# A nanobody against a bacterial DUF2442 protein

The surface we are covering has two sides. One is a nonpolar ridge of proline, leucine, methionine and phenylalanine, and beside it lies a strand surrounded by acidic side chains and tyrosines. Both belong to our target, a bacterial DUF2442 domain-containing protein.

Here is the target: MFYPRIKDVKPLKDYTLIVAFDNGQIKKYDMRPLIAMPPFDILKDPLLFSMARVEAGGYGISWSDELDLSEYELWEHGELIANADAPPEG

And here is our starting nanobody: DVQLVESGGGLVQPGGSLRLSCAASGRTEDINYMGWFRQAPGKEREFIGAIDWSSGKTYYAVSEKGRFTISRDNSKNTLYLQMNSLRPEDTAVYYCAAIVKNRRGDGLHSQLYWGQGTLVTVSS

All structures and binding effects are computed rather than measured, so they may be mistaken. Numbering runs sequentially along each chain, without an antibody scheme. We compare each candidate with its parent, the best design so far.

## The CDR3 loop along the strand

We begin with N102R+L108Y+Q111D. In the binder, Asn102 has no steady partner, Leu108 grazes target Asp68, and Gln111 hydrogen-bonds to target Ser70 while lying against Tyr72 and Glu73. The predicted interface becomes neither stronger nor weaker. Asp111 keeps the hydrogen bond but leaves Glu73, and the other two positions stay peripheral.

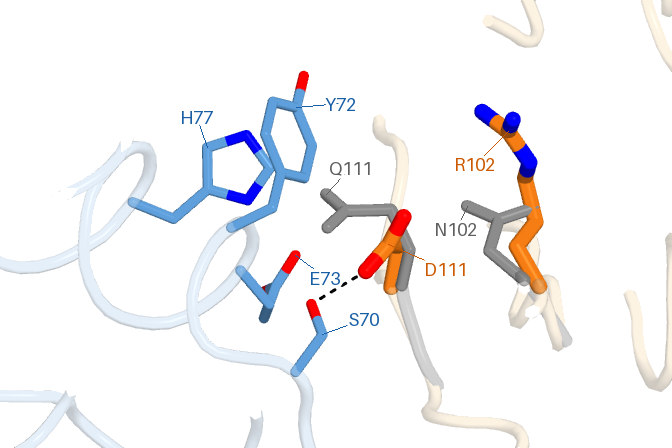
Q111D and N102R near target Ser70, Tyr72 and Glu73, with old side chains gray, new ones orange and target residues blue. Each close-up shows one of several predicted models, with close polar atoms joined by dashes; only those that persist from model to model count as bonds in the text.

L112F enlarges a leucine that touches target Leu34 and bonds through its backbone to Glu73. It is likely neutral for binding. Added contacts with target Met37 and His77 bring no evident benefit.

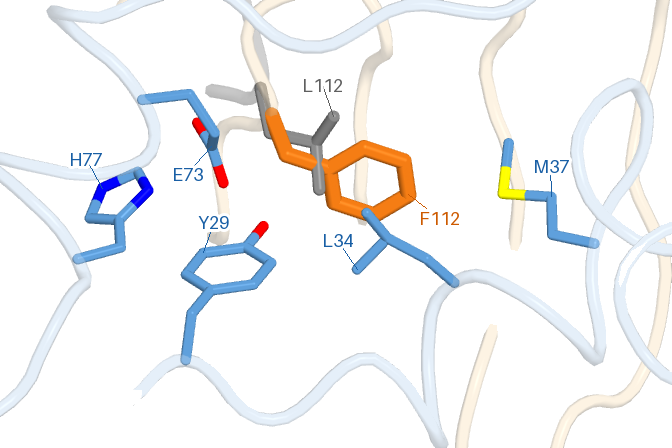
L112F beside target Leu34, Met37, Glu73 and His77.

Q111E puts a charge on the glutamine facing target Ser70, Tyr72 and Glu73. This candidate is predicted to stick better, and becomes the parent. Glutamate keeps those partners and adds packing against Ser70, so a closer fit may outweigh the acidic surroundings.

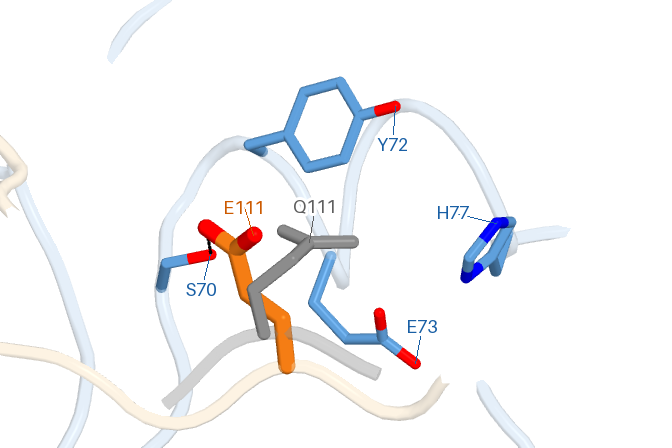
Q111E beside target Ser70, Tyr72 and Glu73.

## Between the ridge and the strand

E29D+I99L+E111N changes that glutamate, along with Glu29, which has no steady contact, and Ile99, which nestles against target Leu34, Met37 and Phe40. The modelled interface weakens. Leu99 shifts to target Pro39 and Phe40, while Asn111 loses packing on Ser70 and Glu73. Either could be responsible.

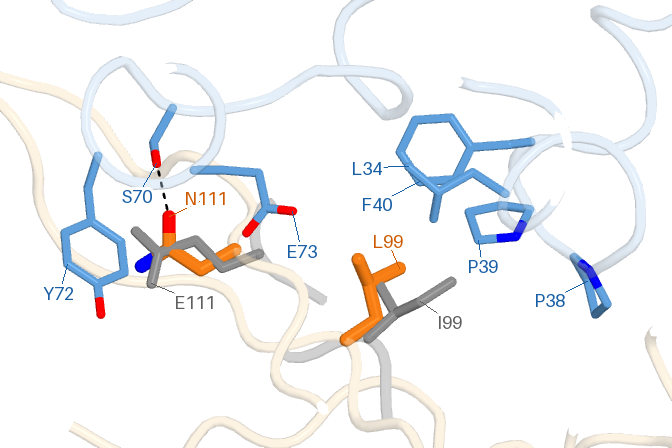
I99L and E111N with target Leu34, Pro39, Phe40, Ser70 and Tyr72.

Now take G105W+S110D+E111K. Besides Glu111, it replaces Gly105, which brushes target Tyr59, and Ser110, which touches target Phe40 and hydrogen-bonds to Asp68 and Ser70. The combination is predicted to be very detrimental to binding. No reliable pose emerges, though placing an aspartate beside target Asp68 plausibly causes repulsion.

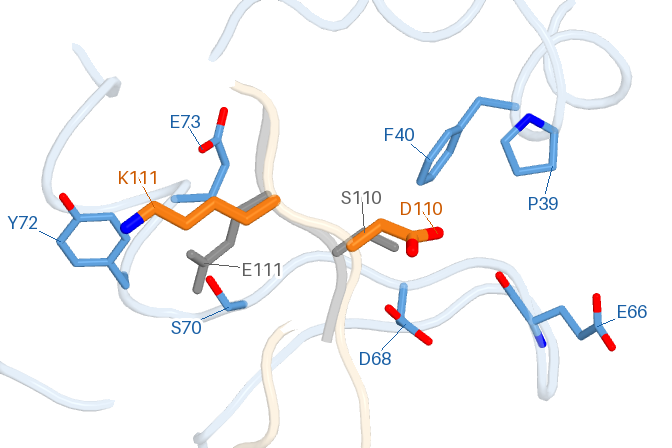
S110D and E111K laid onto the parent's pose, near target Phe40, Asp68 and Ser70.

Y59N+L108I+S110F alters the same serine, Leu108 at the edge of target Asp68, and the binder's own Tyr59, which rests on target Pro38. We expect this candidate to stick far worse. Phe110 reaches target Pro39, but the Ser70 bond and binder Lys101's salt bridge to Asp68 disappear. Asn59 hardly reaches Pro38, so the cost may be shared.

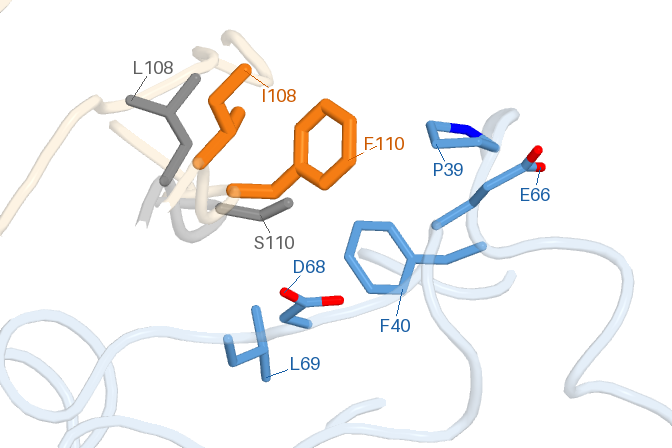
S110F and L108I near target Pro39, Phe40 and Asp68.

S110H changes only the serine bonded to target Asp68 and Ser70. The computed interface becomes weaker. Histidine still bonds to both, yet binder Lys101 loses its salt bridge, suggesting that the ring crowds its neighbours.

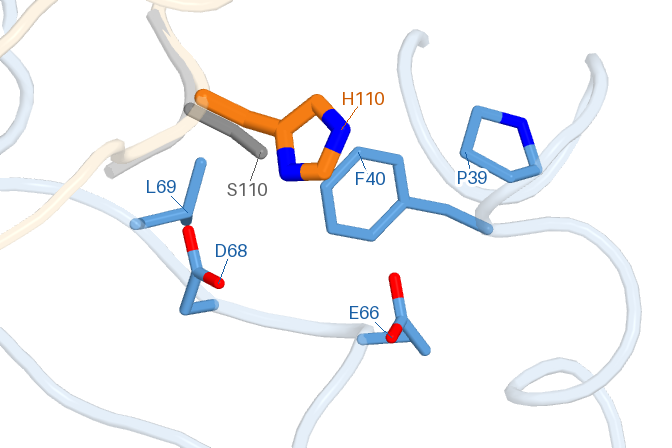
S110H beside target Phe40 and Asp68.

I99T puts a smaller, polar residue where isoleucine meets target Leu34, Met37 and Phe40. It is likely to harm binding greatly. Threonine only skims the first two and loses Phe40, presumably leaving the nonpolar patch poorly filled.

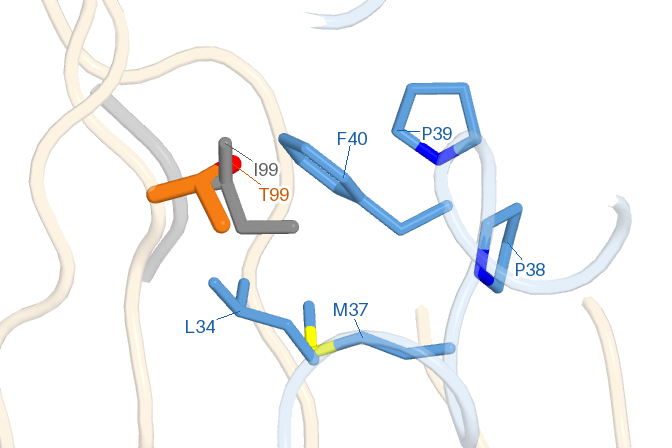
I99T facing target Leu34, Met37 and Phe40.

In N32D+K101R+D106P, binder Asn32 starts out grazing target Pro39, Lys101 pairs with target Asp68 and bonds to the Glu66 backbone, and Asp106 has no steady partner. The candidate is predicted to stick about as well as its parent. Arg101 keeps the salt bridge and Pro106 meets target Tyr59, perhaps offsetting lost hydrogen bonds to Glu66 and Asp68.

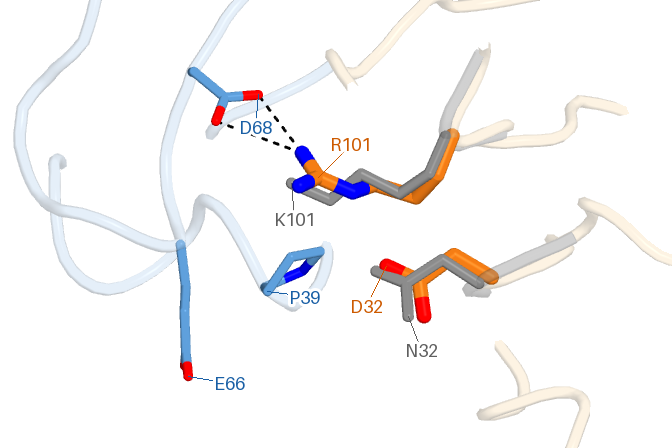
K101R and N32D with target Pro39, Glu66 and Asp68.

S110F alone replaces the serine lying against target Phe40 and Asp68. The predicted interface becomes far weaker. The ring gains packing on target Pro39 and Leu67, but the hydroxyl's hydrogen bonds go, as does binder Lys101's salt bridge. As with histidine, bulk seems to disrupt the polar contacts.

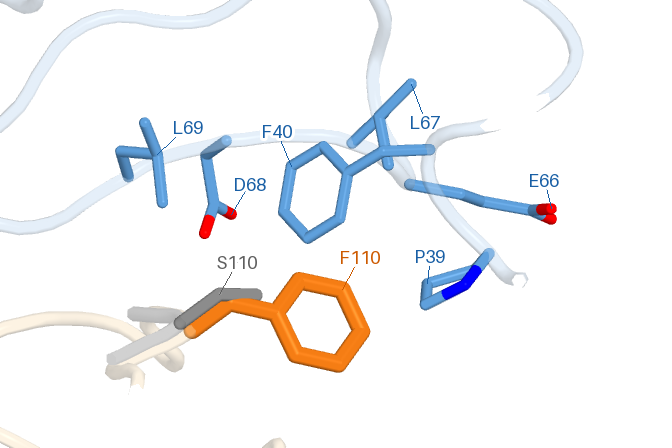
S110F among target Pro39, Phe40, Leu67 and Asp68.

## The acidic patch and its tyrosines

E111D shortens the side chain lying across target Ser70, Tyr72 and Glu73. It is likely detrimental to binding. Aspartate keeps the hydrogen bond but packs only against Tyr72, as asparagine does. Since the charge is unchanged, reach probably matters.

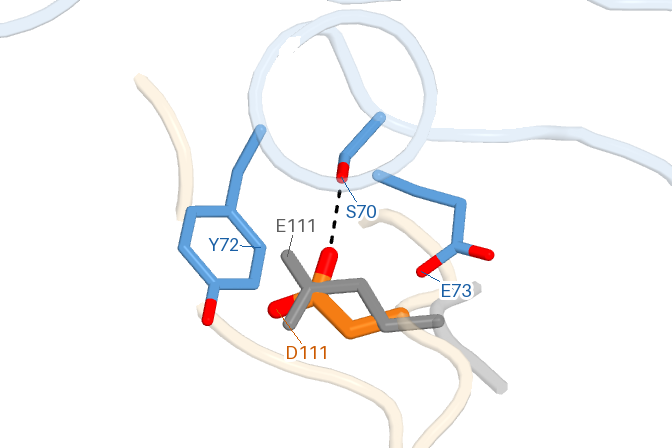
E111D beside target Ser70, Tyr72 and Glu73.

N32Y+K101R+G107R changes the asparagine near target Pro39, the lysine paired with Asp68, and a glycine with no steady contact. This candidate is predicted to stick better, and we carry it forward. Tyr32 rests on Pro39, Arg101 holds Asp68, and Arg107 forms salt bridges with target Glu55 and Asp68. Both packing and charge pairing could contribute, and we cannot separate them.

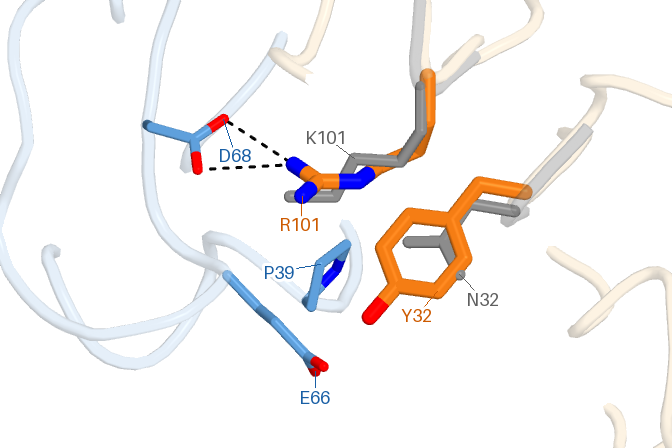
K101R and N32Y with target Pro39, Glu66 and Asp68.

R104M removes the charge from a residue lying against target Ser70, Glu71 and Tyr72. The modelled interface weakens sharply. Methionine trades those partners for target Tyr59, suggesting that arginine's long, charged side chain suits this acidic edge.

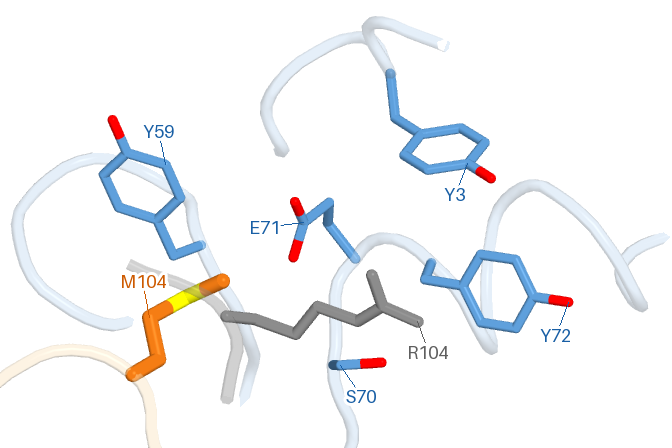
R104M near target Tyr59, Ser70, Glu71 and Tyr72.

H109R replaces a histidine that hydrogen-bonds to target Glu55 and touches Tyr59, Asp68, Leu69 and Ser70. Its expected effect on binding is neutral. Arginine forms a salt bridge with Glu55 but gives up some packing, possibly an even trade.

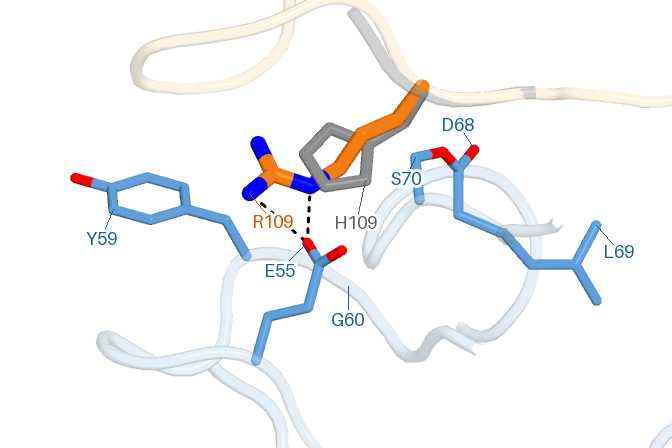
H109R among target Glu55, Tyr59, Asp68 and Ser70.

R101M+R107L+S110G changes binder residues that all engage target Asp68, with Arg107 also reaching Glu55. We expect this candidate to stick far worse. Its pose is too uncertain to read, but losing both positive charges and the hydroxyl plausibly leaves Asp68 short of partners.

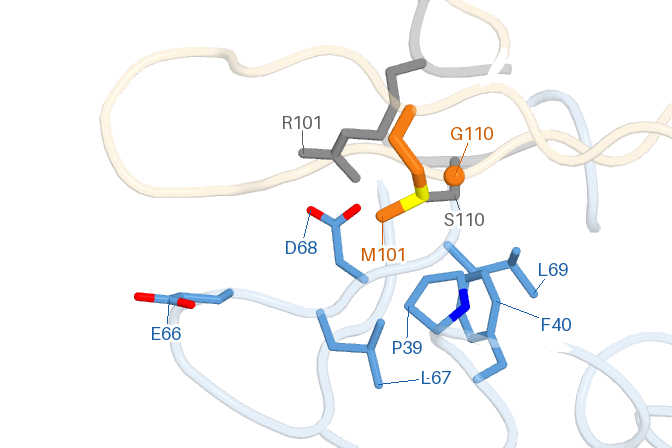
S110G and R101M laid onto the parent's pose, near target Phe40 and Asp68.

## Across CDR3 and its flanks

R104K+L108K+L112F alters the arginine against target Ser70, Glu71 and Tyr72, the leucine skimming Asp68, and the leucine meeting Leu34, Glu73 and His77. It is likely very detrimental to binding. Lys104 finds no steady partner, Lys108 stays peripheral, and Phe112 gains target Phe40 but loses His77. Together with R104M, this suggests that position 104 needs arginine's shape as well as its charge, although lysine is not tested alone.

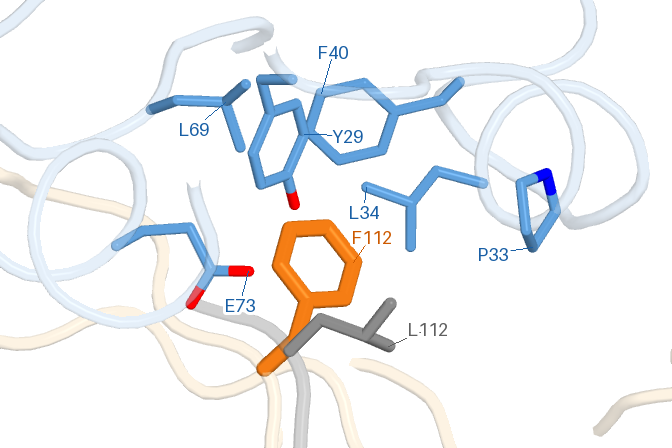
L112F near target Leu34, Phe40 and Glu73.

In A50S+I99D+Y113D, the original alanine touches target Met37 and Pro38, the isoleucine covers Leu34, Met37 and Phe40, and the tyrosine brushes Tyr72. The candidate is predicted to stick far worse. It cannot be placed with confidence, but burying a charge at position 99 is a likely cost, given the threonine result.

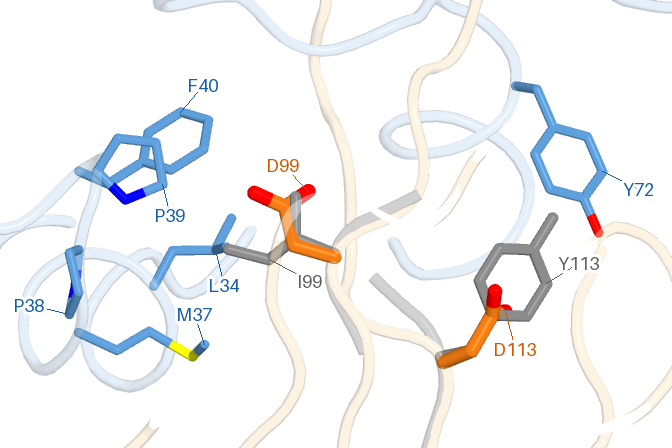
I99D and Y113D laid onto the parent's pose, near target Leu34, Met37, Phe40 and Tyr72.

R101K restores lysine where arginine pairs with target Asp68. The computed interface is about as strong as before. Lysine keeps the salt bridge and bonds to the target's Glu66 backbone, so either positive residue seems to serve.

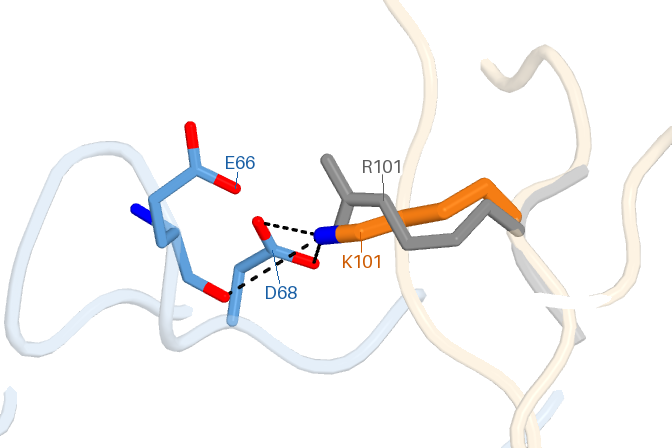
R101K beside target Glu66 and Asp68.

R101K+H109R+Y113L combines mutations at the arginine on target Asp68, the histidine on Glu55 and the tyrosine grazing Tyr72. It is likely beneficial for binding, and becomes the parent. Lys101 and Arg109 form salt bridges with Asp68 and Glu55 respectively, while Leu113 makes no steady contact. The first two mutations are each neutral alone, which points to Y113L or to the combination; the contacts do not explain the gain.

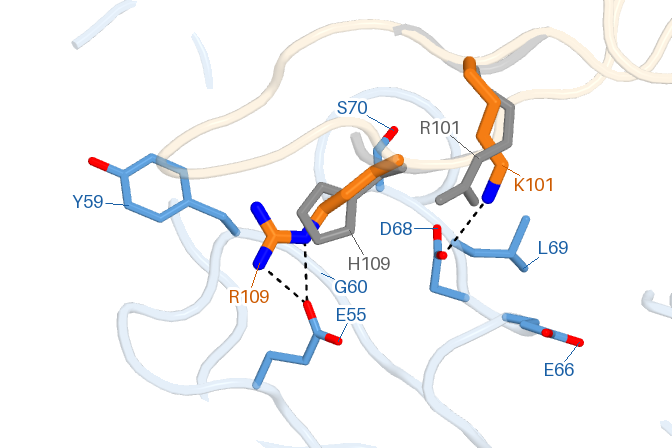
H109R and R101K with target Glu55, Tyr59, Asp68 and Ser70.

## The whole interface

That candidate is our best overall. It carries N32Y+G107R+H109R+Q111E+Y113L, has a confidently modelled interface, and is predicted to bind far better than the start.

Here is its sequence: DVQLVESGGGLVQPGGSLRLSCAASGRTEDIYYMGWFRQAPGKEREFIGAIDWSSGKTYYAVSEKGRFTISRDNSKNTLYLQMNSLRPEDTAVYYCAAIVKNRRGDRLRSELLWGQGTLVTVSS

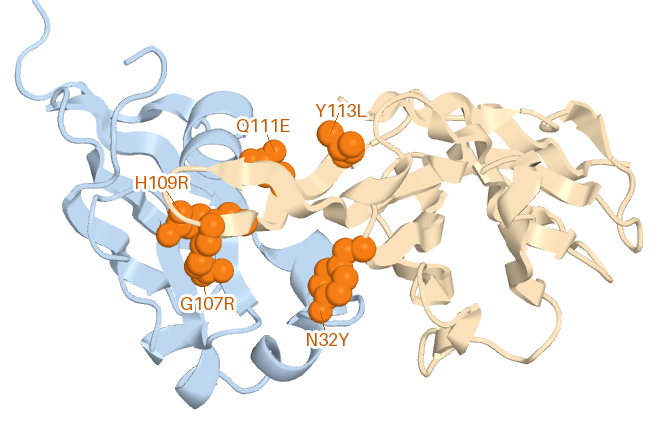
The final complex, with the target pale blue, the binder pale orange and side chains that differ from the start as orange spheres.

So what does this target want? Over its ridge, the predictions favor nonpolar cover, especially isoleucine at binder position 99, with Tyr32, Tyr33, Phe37, Phe47, Ala50, Tyr59 and Leu112 completing the surface. Toward target Glu55 and Asp68, they favor positive partners: lysine or arginine at binder position 101 and, as part of combinations, arginines at 107 and 109. Along the strand, they favor arginine at binder position 104, a small, hydrogen-bonding serine at 110 and the reach of glutamate at 111. They argue against a polar residue at 99, a ring at 110, a shorter side chain at 111 and giving up the arginine at 104.